# Mutating a nanobody against Tindallia acylphosphatase

The nanobody (VHH) covered a surface of acylphosphatase from Tindallia made of a stretch of helix, the loop after it and an exposed β-strand. The helix presented lysines, while the strand mixed acidic and hydrophobic side chains.

Target sequence: MPALHMIVRGTVQGVAFRYSTRERALDLNLEGWVRNRKDGSVEIFVQGDKEQVNLMKSWVKTGPSQAVIEDLTVSPQKRDESIHGFIVRATC

Starting nanobody: QVQLVESGGGLVQAGGSLRLSCAASGFTGSINYMAWYRQAPGKEREWVAAIRVDDGYTRYADSVKGRFTISRDNAKNTVYLQMNSLKPEDTAVYYCNVFADVTEYRSRSYWGQGTQVTVSA

The two are predicted to dock like this:
């Protein structure tokens, strides 16, 4: 089962990005987390079914309606067996 | 090779109108957004407007809502900014911005060289 780590940059904090990410991930039955970074980016880890992970990646390129995305970096990752559900993590 | 060519800037009196154009070429990946930013002397660059390519959804900064309209030519990768009711505070270099796929794992912004808009009292 694939996993992806994503860093999203632009006007992406304060625009409901984290909330919308969690809602979308739950709709797609994906596990993982999302958090703000102190540098202004949003960091996302997702894992699950290959097709649904790819749909999540595609959604992140547009984000919620108020977001303006300038950069997206995606890194394949190993599945993290300790992660269940999809949560918003603390800003780091 | 990716190219972004802005045009349509100039000098205009307050209350006037200008239309900016940005022609985008040389993209091998999908374009996700087209947008305009501006930078006035001594200020940080600020976002002005954006249009999503796949559904045409538009967004505007509060300072320009109701005065500026972003649009795109569906047949060409050309984005426009119609600027009406211009004010001296709209004076800035306006930059075209395109957010596009580079690889399966990377998407990024590309920037034009900018076009000067000067609004006189």
């Amino acid at each position: 089962m694939p996993a992806l780590h994503m860093i999203v940059r632009g006007t992406v904090q304060g625009v409901a990005f984290r909330y919308s990410t969690r809602e979308r991930a739950l709709d797609l039955n994906l596990e993982g987390w999302v958090r703000n970074r102190k540098d202004g980016s949003v960091e996302i880890f997702v894992q699950g079914d290959k097709e649904q992970v790819n749909l999540m990646k595609s959604w992140v390129k547009t984000g919620p309606s108020q977001a303006v995305i300038e950069d997206l970096t995606v890194s394949p990752q190993k599945r993290d067996e300790s992660i269940h559900g999809f949560i918003v993590r603390a800003t780091c | 090779q990716v190219q972004l060519v802005e045009s349509g800037g100039g000098l205009v009196q307050a209350g006037g109108s200008l239309r900016l154009s940005c022609a985008a070429s040389g993209f091998t990946g999908s374009i996700n957004y087209m947008a305009w930013y501006r930078q006035a002397p001594g200020k940080e660059r600020e976002w002005v407007a954006a249009i999503r390519v796949d559904d045409g959804y538009t967004r505007y900064a509060d300072s320009v809502k109701g005065r500026f309209t972003i649009s795109r030519d569906n047949a060409k990768n050309t984005v426009y900014l119609q600027m009406n009711s211009l004010k001296p505070e709209d004076t800035a270099v306006y930059y075209c911005n395109v957010f596009a796929d580079v690889t399966e794992y990377r998407s990024r912004s590309y920037w034009g060289q900018g076009t000067q808009v000067t609004v006189s009292a």

Residues are numbered sequentially along each chain, not by an antibody scheme. All structures here were computed, and every change in binding reflects a model's assessment of the predicted interface rather than a measurement.

At the start, the binder's CDR3 paired backbone to backbone with target E70, L72 and V74, and formed salt bridges with target K57, K61 and D71. CDR1 and CDR2 lay around target T62 to I69, while framework residues W47 and Y37 met target V68 and E70. Each round mutated the working design, meaning the best one so far. Mutations always refer to the binder.

## Round 1: Y105S/S107P

In CDR3, Y105 shared a backbone hydrogen bond with target V74 and rested against V74 and P76. S107 paired with the backbone of target L72.

The predicted effect on affinity was strongly detrimental, and the starting design was retained. No reliable binding pose emerged. Proline lacks the amide hydrogen used in strand pairing, and serine offers little hydrophobic surface, so either mutation could have been responsible.

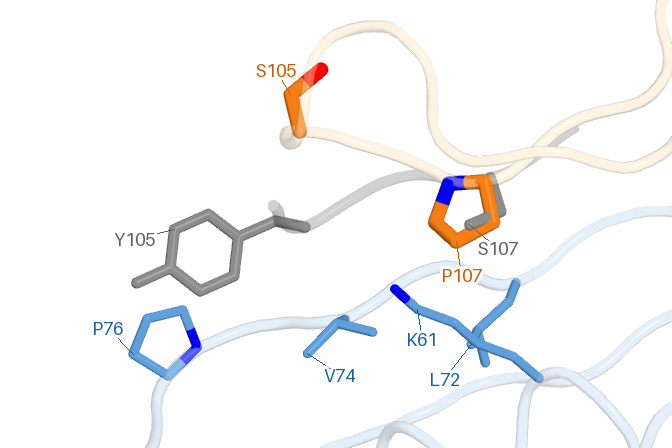
Y105S/S107P near target K61, L72, V74 and P76, with old side chains in gray, new ones in orange and target residues in blue. The close-ups each come from a single predicted structure, whose polar contacts are dashed; the text goes by what most predictions agree on, which may be fewer bonds.

## Round 2: D101Y

D101, in CDR3, formed a salt bridge with K61 on the target's helix.

The variant was predicted to bind far less strongly than the working design and was discarded. The model could not place it with confidence. Since this mutation came alone, the position evidently mattered, probably because a small acid suited the lysine better than a bulky neutral ring.

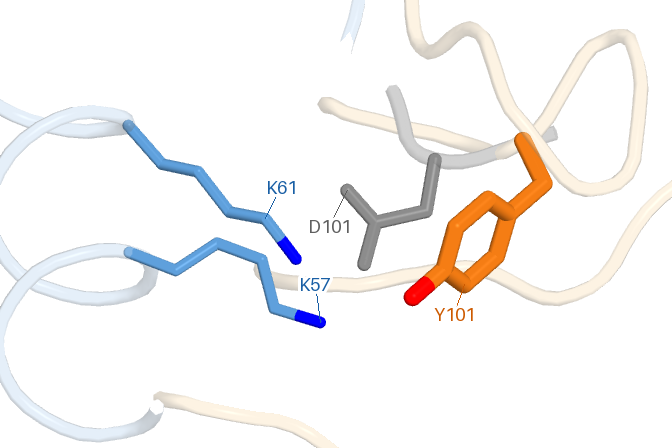
D101Y beside target K57 and K61.

## Round 3: T103N

T103, also in CDR3, had no persistent contact with the target.

If tested, T103N should come out ahead, according to the model, and it became the working design. The asparagine found no lasting partner either, so contacts did not explain the gain. An effect on loop shape was possible, as asparagine tolerates turn conformations that threonine disfavors.

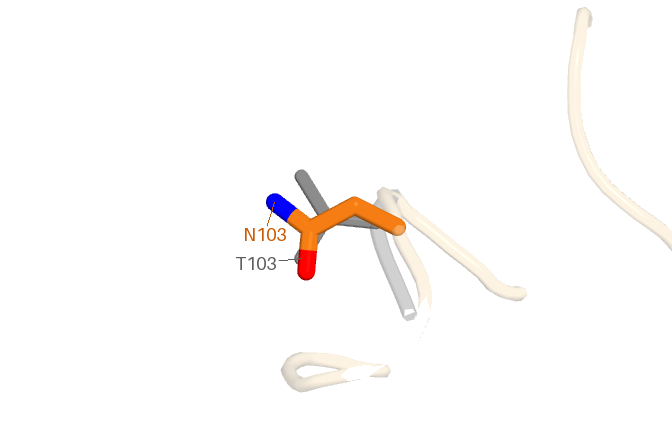
T103N, with no target residue near enough to draw.

## Round 4: Y105F/S107Y

These mutations changed the CDR3 tyrosine lying on target V74 and P76 and the serine paired with target L72.

According to the prediction, the variant bound far worse than the working design, which stayed in place. Yet F105 preserved the tyrosine's contacts, and Y107 kept its backbone bond while adding contact with target K61, L72 and V74. The contacts left the loss unexplained, though crowding by the new ring at 107 was one possibility.

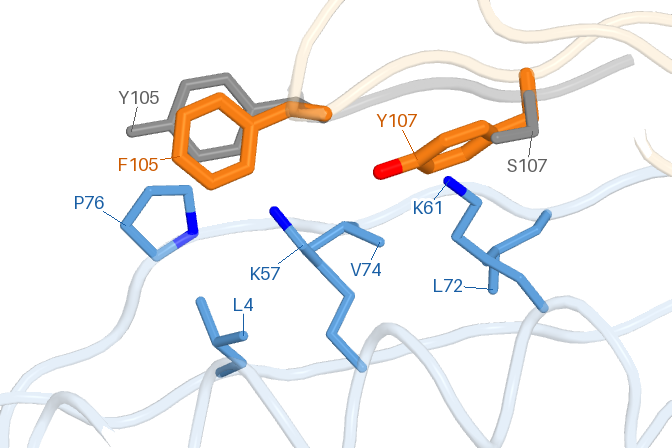
Y105F/S107Y among target L4, K57, K61, L72, V74 and P76.

## Round 5: Y105E/R106L

Next to Y105 and its contacts with target V74 and P76, the binder's R106 formed a salt bridge with target D71.

The expected effect on affinity was severely detrimental, and the pair was dropped. The variant had no dependable pose. It put a charge at a position facing hydrophobic residues and removed one facing an acid, both plausible mismatches.

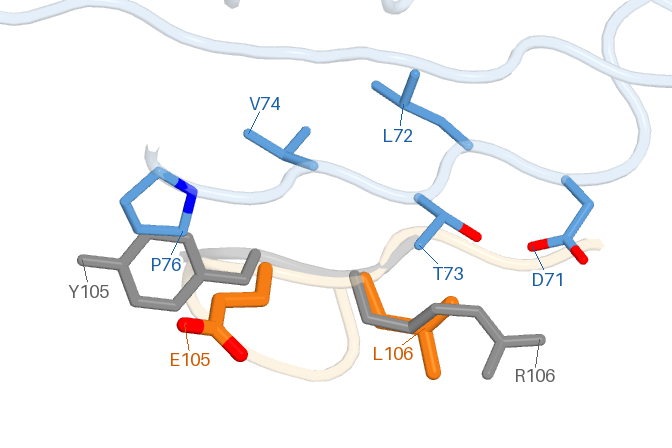
Y105E/R106L along target D71, L72, T73, V74 and P76.

## Round 6: R106K/R108T

In CDR3, R106 held the salt bridge to target D71, while R108 only grazed target E70 and D71.

In the model, this variant bound more strongly than the working design, and both mutations were carried forward. K106 kept the salt bridge and hydrogen-bonded to target T73, while T108 hydrogen-bonded to D71. Shorter polar side chains may have fitted this part of the strand more neatly, although their contributions could not be separated.

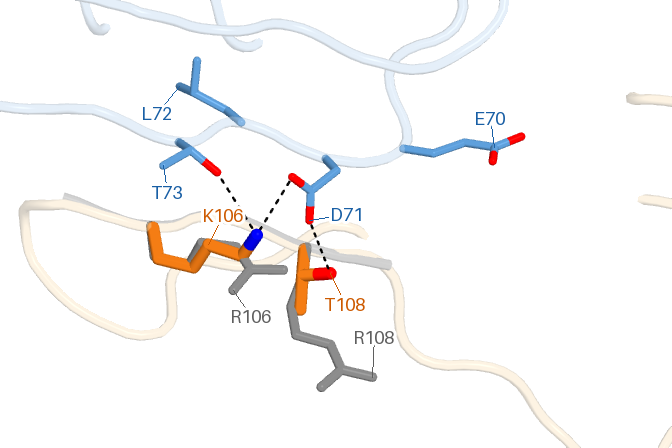
R106K/R108T opposite target E70, D71, L72 and T73.

## Round 7: F99I/Y105W

F99, in CDR3, lay against target K61, I69, E70 and D71. Y105 covered target V74 and P76.

In a test, F99I/Y105W would be expected to fall far behind the working design, so it was set aside. Its placement on the target was uncertain. Both new residues were hydrophobic, which suggested that shape mattered at one or both sites.

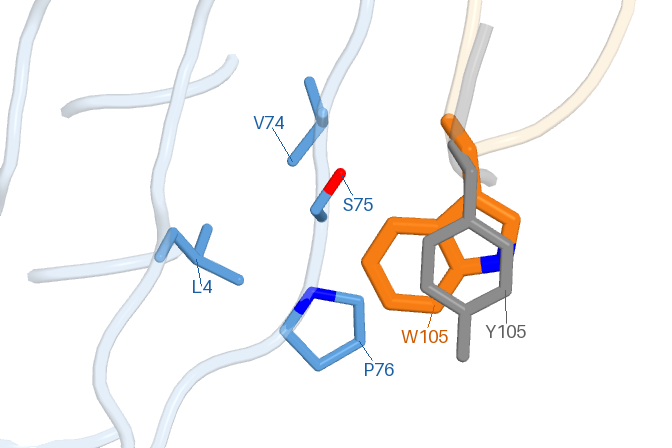
Y105W near target L4, V74, S75 and P76.

## Round 8: R59H/T108L

R59, in CDR2, touched target S65 and hydrogen-bonded to the backbone of S65 and A67. T108 hydrogen-bonded to target D71.

The prediction had this variant binding much worse than the working design, and neither mutation was kept. H59 held on to S65 but lost A67, and L108 touched D71 without a hydrogen bond. Elsewhere, binder Y37 lost its bond to target E70 and leaned on V68, K106 settled against target T73, and S109 bonded to the backbone of target I69. The lost polar contacts may have outweighed these additions.

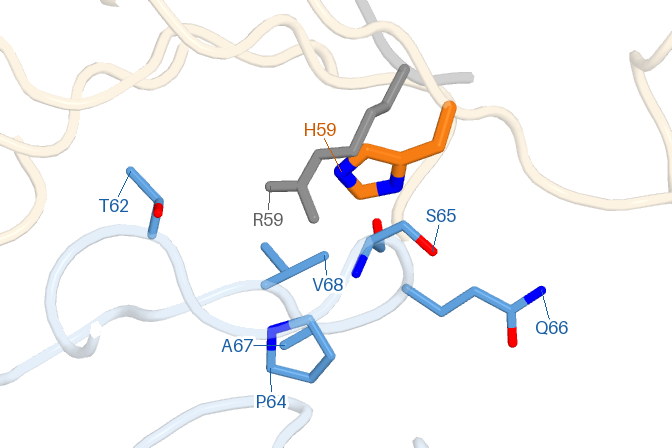
R59H beside target T62 and the stretch from P64 to V68.

## Round 9: R52V/D101S

R52, in CDR2, rested against target T62, and D101 paired with the charge of target K61.

The computed effect on affinity was heavily detrimental, leaving the working design unchanged. V52 made no steady contact, and S101 offered K61 a hydrogen bond in place of the salt bridge. Together with round 2, this was consistent with a need for negative charge at 101, though the shorter residue at 52 could also have contributed.

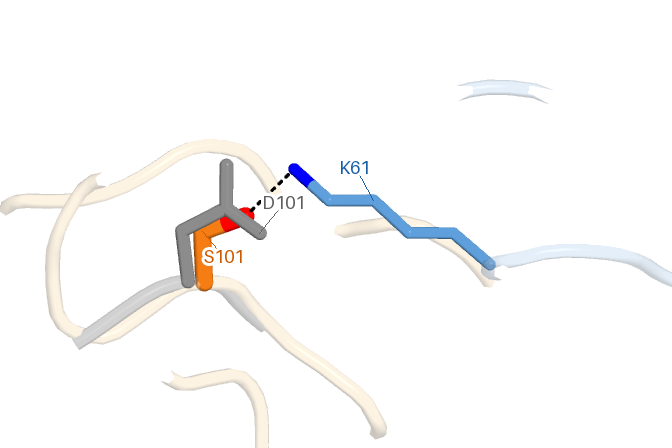
D101S beside target K61.

## Round 10: S109N

S109, in CDR3, sat against target E70, pairing with its backbone and also reaching that backbone through its side chain.

The variant was modelled as binding far less strongly than the working design and was rejected. No convincing pose was found. With nothing else changed, the likely inference was that serine's small size and hydroxyl fitted a spot where a longer side chain could not.

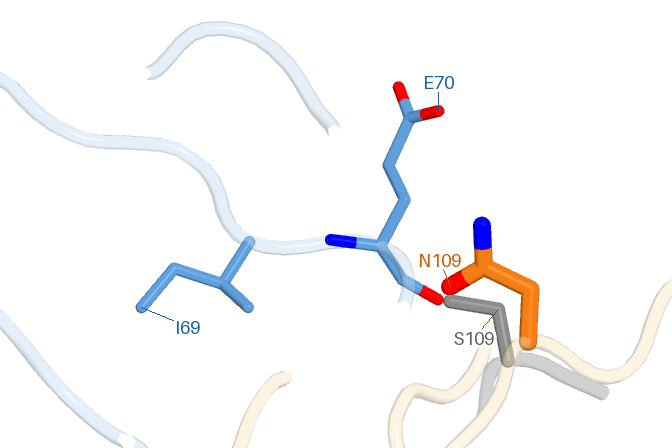
S109N near target I69 and E70.

## Round 11: R52T/S107N

R52 in CDR2 touched target T62, while S107 in CDR3 paired with the backbone of target L72.

Put to a test, R52T/S107N should trail the working design badly, the model indicated, and it went no further. The complex could not be modelled confidently. Threonine may have been too short to reach T62, like valine before it, or asparagine may have disturbed the strand pairing.

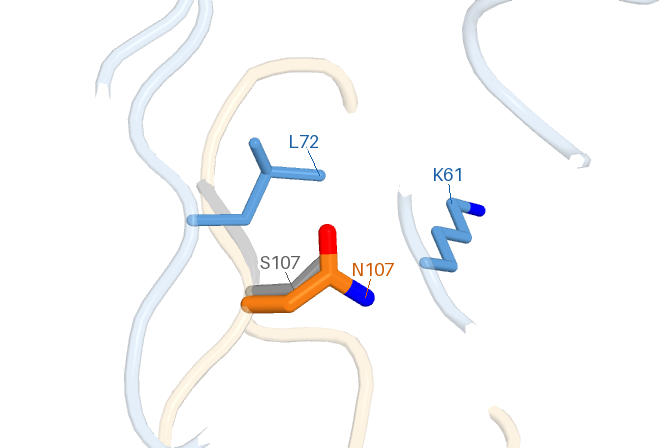
S107N near target K61 and L72.

## Round 12: F99A/Y105H

The CDR3 ring of F99 spanned target K61 and I69 to D71, and that of Y105 lay over target V74 and P76.

By prediction, the variant bound far worse than the working design and was not adopted. It lacked a trustworthy pose. Alanine removed one ring and histidine made the other smaller and more polar, so a poorer fit at either site was plausible.

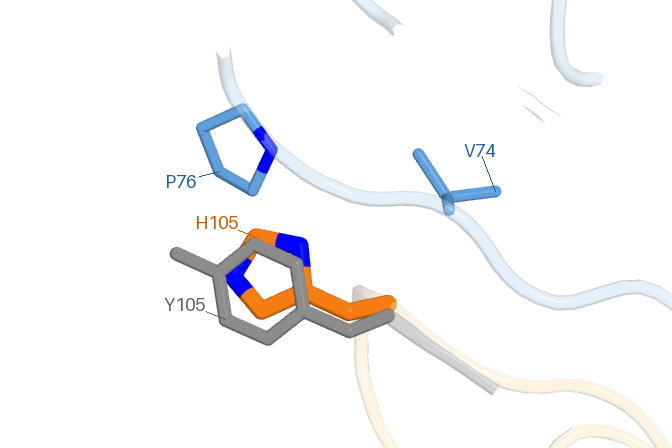
Y105H beside target V74 and P76.

## Round 13: R59H/S107K

R59 reached from CDR2 to the backbone of target S65 and A67, and S107 paired with target L72.

The predicted effect on affinity was sharply detrimental, and the working design stood. This time the histidine variant had no reliable pose. Lysine at 107 may have compounded any cost of H59 by bringing bulk and positive charge near target K61.

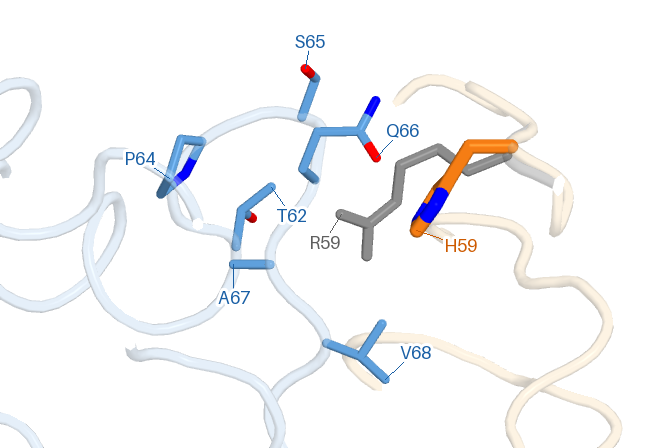
R59H near target T62 and P64 to V68, with the variant laid onto the earlier design's pose.

## Round 14: R59V/Y105V

Valine replaced both R59, hydrogen-bonded to the target's loop at S65 and A67, and Y105, which covered target V74 and P76.

The variant was expected to bind much less strongly than the working design and was discarded. The model settled on no clear arrangement. Valine could supply neither arginine's side-chain hydrogen bonds nor tyrosine's broad face, and either loss might have sufficed.

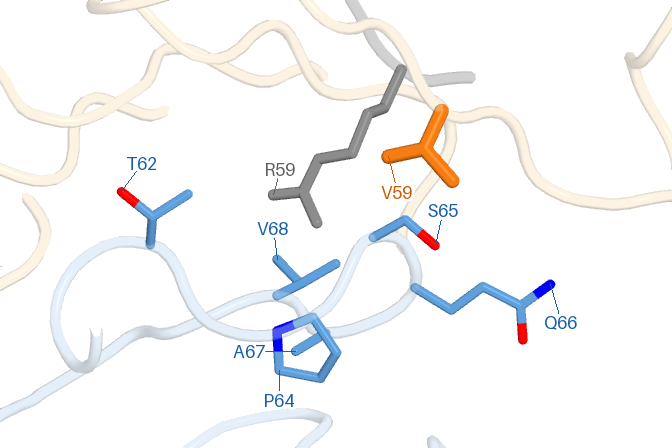
R59V beside target T62 and P64 to V68.

## Round 15: F99L/S109L

Both CDR3 residues met target E70. F99 also touched target K61, I69 and D71, while S109 hydrogen-bonded to the E70 backbone.

If tested, F99L/S109L would be predicted to come out far behind the working design, so it was dropped. Its pose was unresolved. Leucine at 109 may have been too large, as asparagine seemed to be, but the change at 99 could have shared the blame.

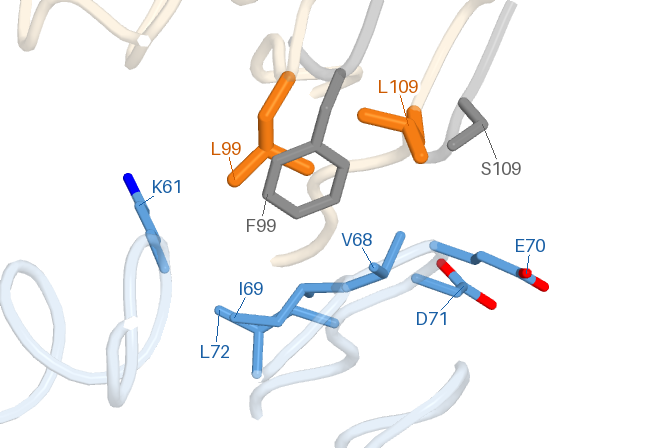
F99L/S109L among target K61 and V68 to L72.

## Round 16: N32L/Y33Q

In CDR1, N32 touched target K61. Y33 by now lay against target I69 and hydrogen-bonded to its backbone.

According to the prediction, this variant bound far better and became the working design. L32 still touched K61, and Q33 kept the hydrogen bond without resting against I69. Binder R59 lost its bond to target S65. With no new contacts, the gain had no obvious explanation. Leucine may have suited the hydrocarbon stem of the lysine, or glutamine may have eased crowding.

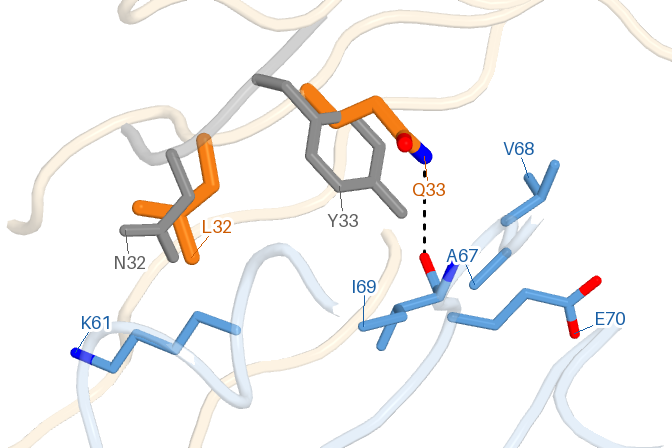
N32L/Y33Q near target K61, A67, V68, I69 and E70.

## Round 17: F99W/S107G

In CDR3, F99 now lay against target I69, E70 and D71, and S107 still paired with target L72.

The modelled effect on affinity was strongly detrimental, and the pair was not kept. W99 added contact with target K61 and L72 and a hydrogen bond to the K61 backbone, while G107 preserved the strand pairing. Contacts alone did not account for the loss. The larger ring may have strained the fit, or glycine may have loosened CDR3.

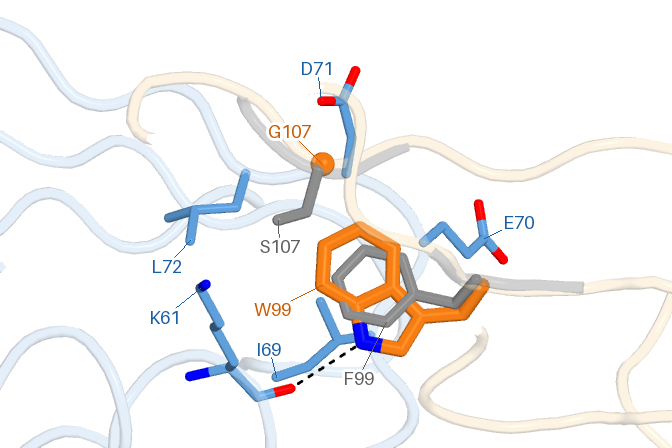
F99W/S107G among target K61, I69, E70, D71 and L72.

## The final design and what this target wants

The best design came from round 16 and carried N32L/Y33Q/T103N/R106K/R108T. It had a confidently modelled interface and was predicted to bind far better than the start.

Final nanobody: QVQLVESGGGLVQAGGSLRLSCAASGFTGSILQMAWYRQAPGKEREWVAAIRVDDGYTRYADSVKGRFTISRDNAKNTVYLQMNSLKPEDTAVYYCNVFADVNEYKSTSYWGQGTQVTVSA

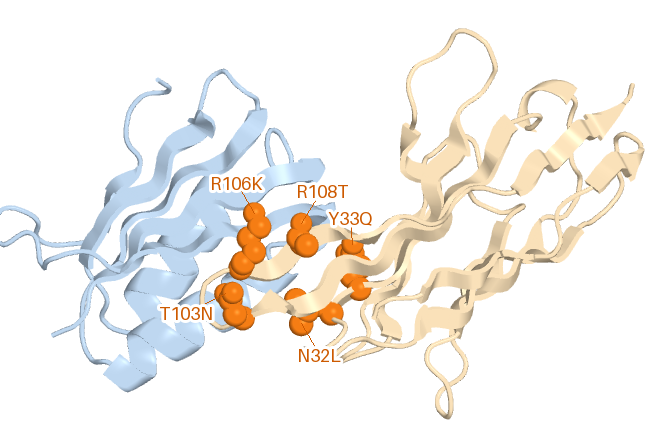
The final complex, with the target in pale blue, the binder in pale orange and side chains that differ from the start as orange spheres.

The predictions favored a CDR3 paired with the target's strand, with binder Y105, S107 and S109 opposite V74, L72 and E70. Single mutations gave the clearest evidence, supporting a small serine at 109, an acid at 101 facing target K61, and asparagine over threonine at 103. Every variant that replaced F99, Y105, S107, R52 or R59 also fared far worse, but always with a second mutation, so the case for keeping each was less direct. Framework Y37 and W47 and CDR2's Y57 contacted the target but were never varied.

The other predicted gains came in pairs: lysine at 106 with threonine at 108 around target D71, and leucine at 32 with glutamine at 33 beside target K61 and I69. Overall, the predictions argued against removing the charges that met K61 and D71, enlarging the strand's serines or reshaping the rings at 99 and 105, even when a larger side chain made more contacts.